Interviewer: The target is a DUF2190 domain-containing protein from Gammaproteobacteria.

Target sequence: MSALAEREGRKRDYPVKAGAVIAPNTPAVLVSGYLTTVDVLTGIAAGVTTFEVDNSLGADGAARAEVVTGEHKFSNAGDITIAHVGQTAYFVTDGQVSISDDTATRNAAGKITQVDVNGVWVSVGV

Starting minibinder: SPPPPDPNDPEYQAYRRMAMENHRANRRGETPPSSTFGPGEMSEEEIARNREISRQVREEIYAEEA

Predicted starting complex, target first:
């Protein structure tokens, strides 16, 4: 309460990487502080977008996007079980996660919080 | 397949309005306003609706720029 500011909620707003196009309701990663798609390595999972953002013709930061942090559900690649709750899931696609980082070729999505018959809950965000 | 969005649904209208504002602000080089949607679970139907709305918004913007 006594810092420069405080906020409640799970919404974040980040600048978008040059050339990136990110679909709505889609996980996004930060690379050097700019949002891009989950397939760009060395990304830090920032959250799930609210709206589409199209920076296809722009430089770094020419567009900005809102993401929502917290638990989001993804398709299971087939290798995640309840024994993996608390471990890190990795993006296979923007809609699917695996327990395997495929020898460091996949970005971490976040910690697995729950597994059910139709998907995997993952805590996404910084 | 999901049902078509109801254009009179206030949630549809709100998402579409904000998606359009977001696109236009970015194209003007301005910071888009924060969304008014609260944090929480989003159903598969809501995700599909939002993707369809986003497609329509993109087509409208491209038509304006053509």
């Amino acid at each position: 309460m006594s810092a420069l500011a405080e906020r409640e909620g799970r919404k974040r707003d980040y600048p978008v990487k040059a050339g990136a196009v990110i679909a709505p309701n889609t996980p996004a990663v930060l690379v050097s502080g700019y949002l891009t798609t989950v397939d760009v390595l060395t990304g830090i999972a920032a959250g799930v977008t609210t709206f589409e953002v199209d920076n296809s013709l722009g430089a770094d930061g020419a567009a900005r996007a809102e993401v929502v942090t917290g638990e989001h559900k993804f398709s299971n690649a087939g290798d995640i079980t309840i024994a993996h709750v608390g471990q890190t899931a990795y993006f296979v696609t923007d809609g699917q996660v695996s327990i395997s980082d495929d020898t460091a070729t996949r970005n971490a999505a976040g910690k697995i919080t729950q597994v059910d018959v139709n998907g995997v809950w993952v805590s996404v965000g910084v | 397949s999901p049902p078509p969005p109801d254009p009179n649904d206030p949630e549809y209208q709100a998402y579409r309005r904000m998606a359009m504002e977001n696109h236009r602000a970015n194209r003007r080089g301005e910071t888009p306003p924060s969304s008014t949607f609260g944090p929480g679970e989003m159903s598969e139907e809501e995700i599909a609706r939002n993707r369809e709305i986003s497609r329509q918004v993109r087509e409208e913007i491209y038509a304006e720029e053509a």

Designer: Every structure and binding effect here is computed, not measured.

Interviewer: The first trial swaps F to Y at binder position 37, a loop residue that rests on target F51 and hydrogen-bonds through its backbone to target K11. Better binder, worse, or equivalent?

Designer: Equivalent, by prediction, so the starting design remains the reference. Y37 keeps the K11 bond, adds one to target N25, and shifts from F51 to target T50. Gains and losses may cancel.

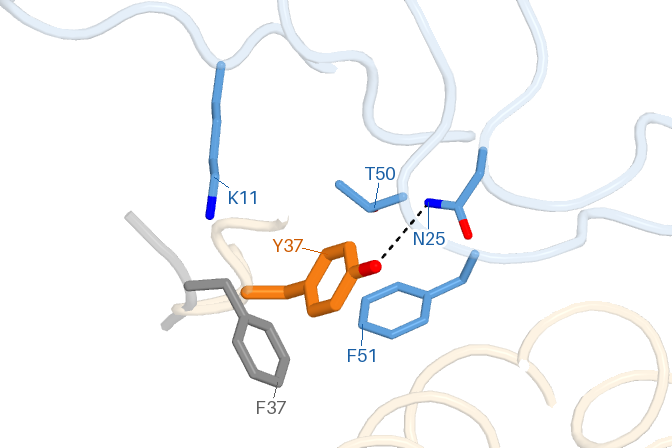
F to Y at position 37, with the old side chain gray, the new one orange, and target K11, N25, T50 and F51 blue. The close-ups each come from a single predicted structure, whose polar contacts are dashed; the description keeps to bonds found in a majority of the models.

Interviewer: Next come E to A at position 41 and S to D at 54, which touch target W121 and P24 respectively. Does the variant hold on as well?

Designer: No, it is predicted to hold on less well. No reliable pose emerges, and neither swap can be singled out.

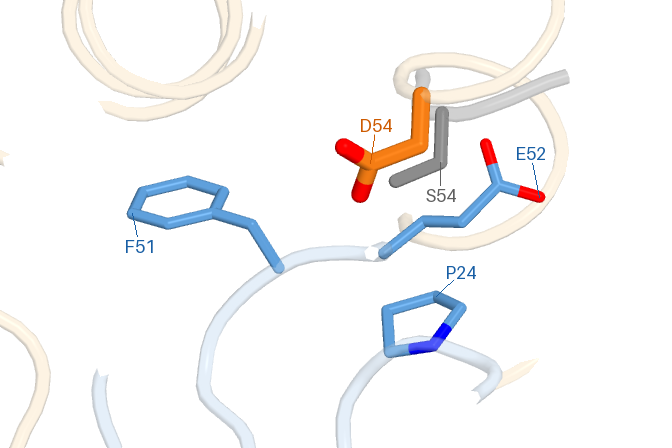
S to D at position 54, with target P24, F51 and E52.

Interviewer: Binder R58, in the second helix, forms a salt bridge with target E52. Should R to Y at position 58 be avoided?

Designer: Yes, predicted binding drops. The new contacts are uncertain, but losing the charge pair is a likely cause.

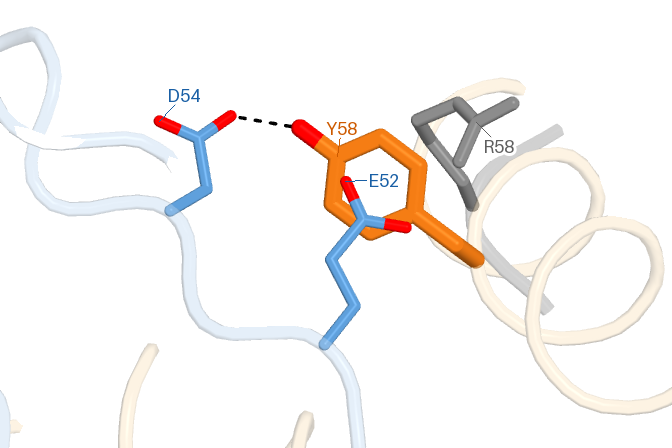
R to Y at position 58, with target E52 and D54.

Interviewer: Rate these first-helix swaps together: A to W at position 19, N to L at 22, and H to R at 23. A19 and N22 lie against target F51, while H23 hydrogen-bonds to target E52.

Designer: Harmful, the predictions suggest, with no dependable pose. Tryptophan might crowd F51, though any of the swaps could be responsible.

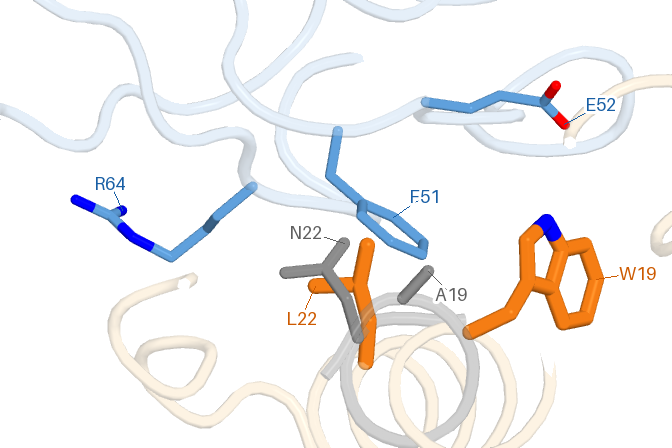
A to W at position 19 and N to L at 22, with target F51, E52 and R64.

Interviewer: Evaluate G to W at position 40, where the binder's loop grazes target R10.

Designer: Computed binding is equivalent. W40 leans on R10 while binder P39 lets go of it, so one contact may simply replace another.

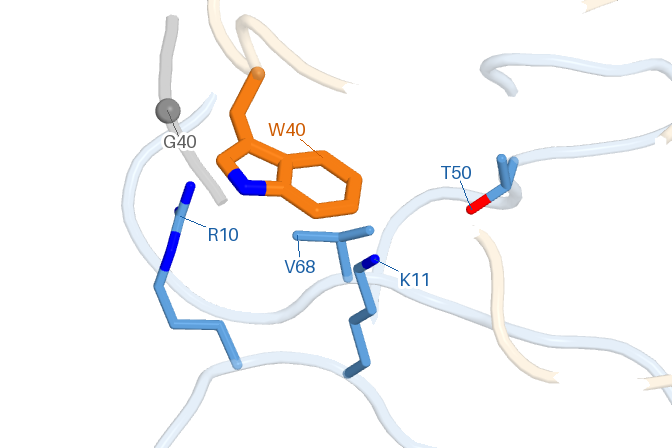
G to W at position 40, with target R10, K11, T50 and V68.

Interviewer: Binder S35 touches target F51 and hydrogen-bonds to target K11 and E66 through both backbone and side chain. With S to G at position 35, does the binder hold on as well?

Designer: No, its predicted hold weakens, and its placement is unclear. Glycine removes the hydroxyl and may also loosen the loop.

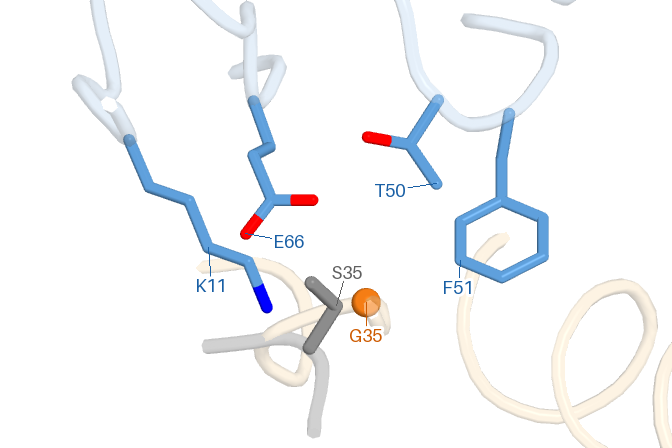
S to G at position 35, with target K11, T50, F51 and E66.

Interviewer: Should N to R at position 22, against target F51, be avoided?

Designer: No, it boosts predicted binding, and this variant becomes the reference. R22 still lies on F51, and binder N50 gains contact with target P24. Arginine's long chain and positive charge may suit the aromatic ring and nearby acidic residues.

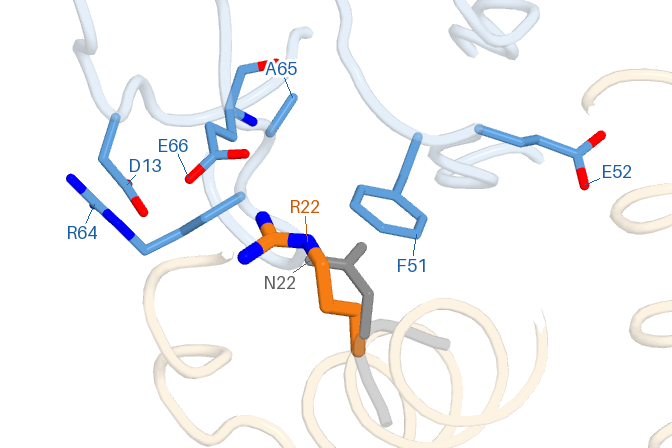
N to R at position 22, with target D13, F51, E52 and E66.

Interviewer: Rate N to W at position 26 with S to M at 54. Binder N26 touches target A63 and hydrogen-bonds to the backbone of target R64. Binder S54 sits against target P24 and E52.

Designer: Very harmful, by prediction, with no trustworthy pose. Either larger side chain might overfill its site, and the hydrogen bond is probably lost.

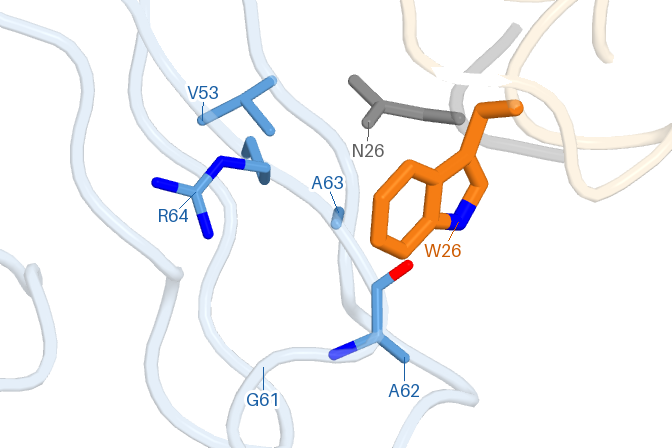
N to W at position 26, overlaid on the reference pose, with target V53, A62, A63 and R64.

Interviewer: Evaluate I to V at position 47, which touches target N25, with R to E at 58, the partner of target E52.

Designer: A far worse binder in the model, which cannot place it confidently. Repulsion between binder E58 and target E52 is plausible, although valine's share is unknown.

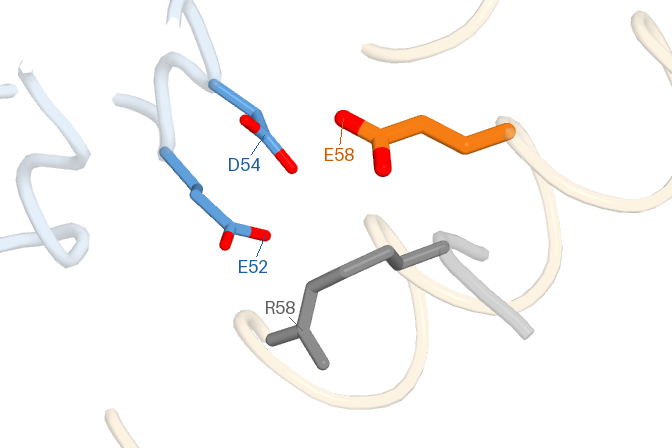
R to E at position 58, with target E52 and D54.

Interviewer: Take F to L at position 37, by target K11 and F51, and S to T at 54, by target P24 and E52. Does that hold on as well?

Designer: No, it is expected to hold on far less well, and its pose is unresolved. The cause could be the missing aromatic ring, threonine's branching within a helix, or both.

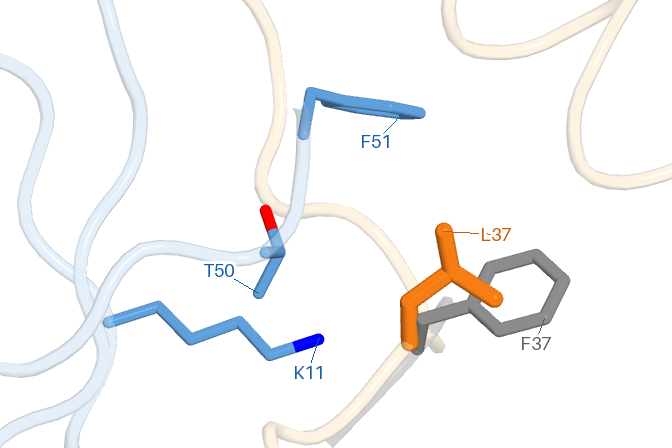
F to L at position 37, with target K11, T50 and F51.

Interviewer: Binder G38, in the loop, just brushes target K11. Should G to D at position 38 be avoided?

Designer: Not necessarily; it's predicted to be neutral, so the reference stays. D38 only skims target R10, perhaps too lightly for their opposite charges to matter.

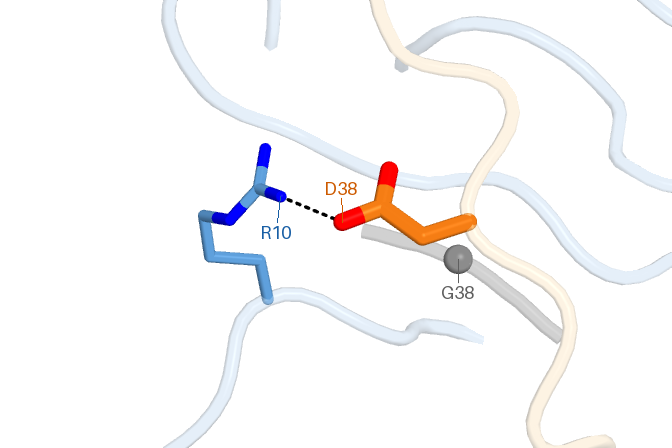
G to D at position 38, with target R10.

Interviewer: Rate A to K at position 19 with I to M at 47. The old residues touch target F51 and N25 respectively.

Designer: Most likely very harmful, as computed, with no clear pose. Both variants that enlarge A19 fare worse, hinting at little room beside F51, but neither isolates that swap.

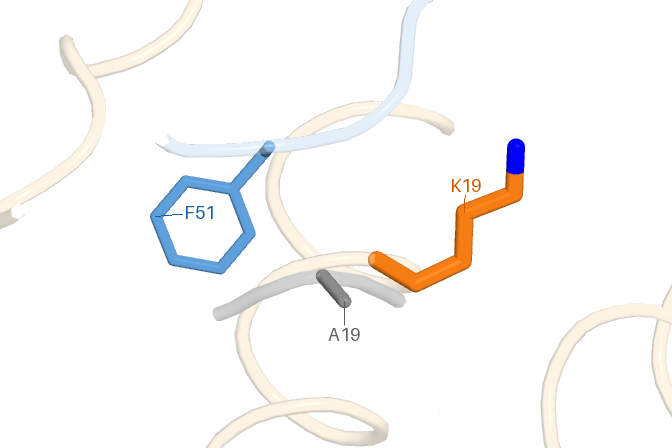
A to K at position 19, overlaid on the reference pose, with target F51.

Interviewer: In the reference, binder H23 only grazes target D54. Is H to L at position 23 better, worse, or equivalent?

Designer: Equivalent in the predictions, and not kept. L23 finds no lasting target contact, suggesting that this position contributes little here.

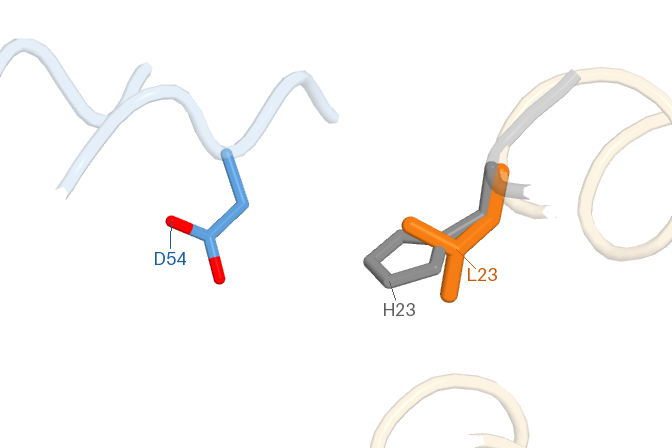
H to L at position 23, with target D54.

Interviewer: Now combine F to Y at position 37 with G to D at 38. F37 contacts target K11 and F51, and G38 brushes K11. Does the variant hold on as well?

Designer: Yes, and even better by prediction, so both swaps join R22 in the reference. Y37 bonds to target K11 and N25 while touching both T50 and F51, and binder S34 gains a bond to target E66. Each swap alone looks neutral, but the tyrosine trial lacks R22, so the gain need not come from their cooperation.

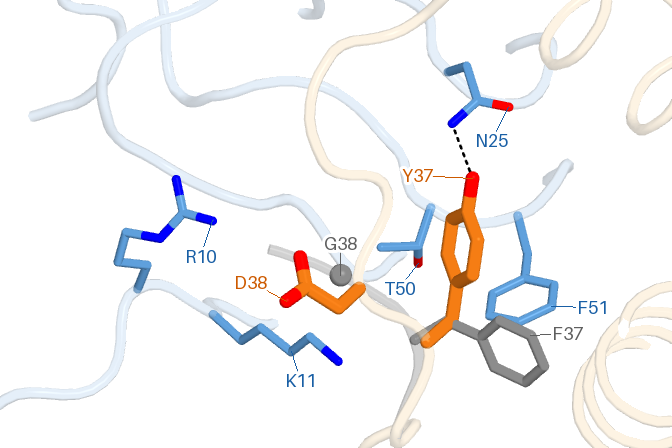
F to Y at position 37 and G to D at 38, with target R10, K11, N25, T50 and F51.

Interviewer: Should Y to M at position 37 be avoided, where tyrosine meets target K11, N25, T50 and F51?

Designer: Yes, modelled binding drops sharply. M37 keeps the backbone bond to K11 and the F51 contact but loses N25 and T50. Since phenylalanine also serves here, the ring's shape probably matters more than the hydroxyl.

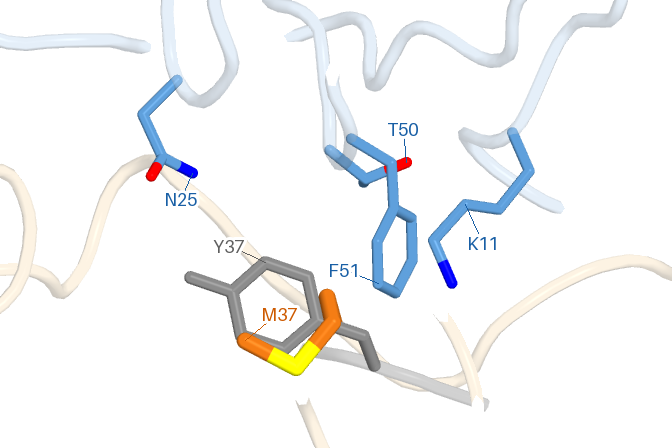
Y to M at position 37, with target K11, N25, T50 and F51.

Interviewer: Rate P to A at position 5, G to A at 40, and I to K at 47 together. Only I47 has a steady contact, with target N25.

Designer: Beneficial, the predictions suggest, and all are kept. A5 makes no stable contact, A40 reaches target H72, and K47 still touches N25. Binder P39 settles onto target V48 and T50, while binder H23 and S34 lose hydrogen bonds. Better loop packing may explain the gain, but no single swap can take the credit.

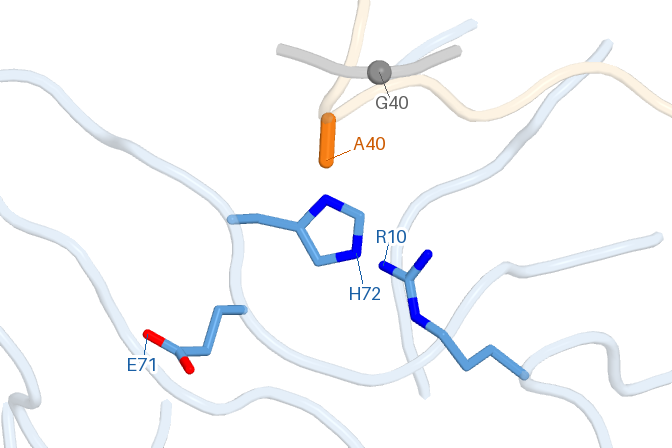
G to A at position 40, with target R10, E71 and H72.

Interviewer: Which design is best overall?

Designer: That last one, carrying A5, R22, Y37, D38, A40 and K47. It has a confidently modelled interface and is predicted to bind far better than the start.

Final sequence: SPPPADPNDPEYQAYRRMAMERHRANRRGETPPSSTYDPAEMSEEEKARNREISRQVREEIYAEEA

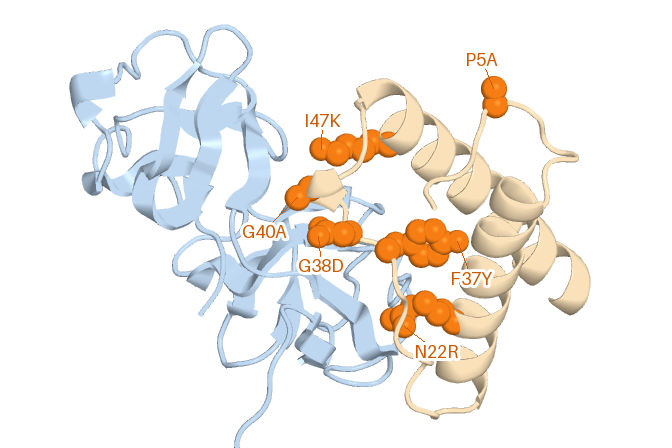
The final complex, with the target pale blue, the binder pale orange, and side chains that differ from the start as orange spheres.

Interviewer: What does this target want from a binder?

Designer: The predictions favor surrounding target F51 with binder Y15, M18, a small residue at 19, arginine at 22 and an aromatic ring at 37. In the loop, they favor serine at 35 for bonding to target K11 and E66. The final model also pairs binder D38 with target R10, and seats binder P39 against target V48, T50 and V68. Along the helices, binder N26 bonds to target R64's backbone, binder N50 bonds to target N25, and binder R58 supplies a positive charge for target E52.

They argue against glycine at 35, methionine at 37 and giving up arginine at 58. Larger residues at 19, 26 and 54 also look risky, though that evidence comes only from combined swaps. Positions 23 and 40 appear more forgiving.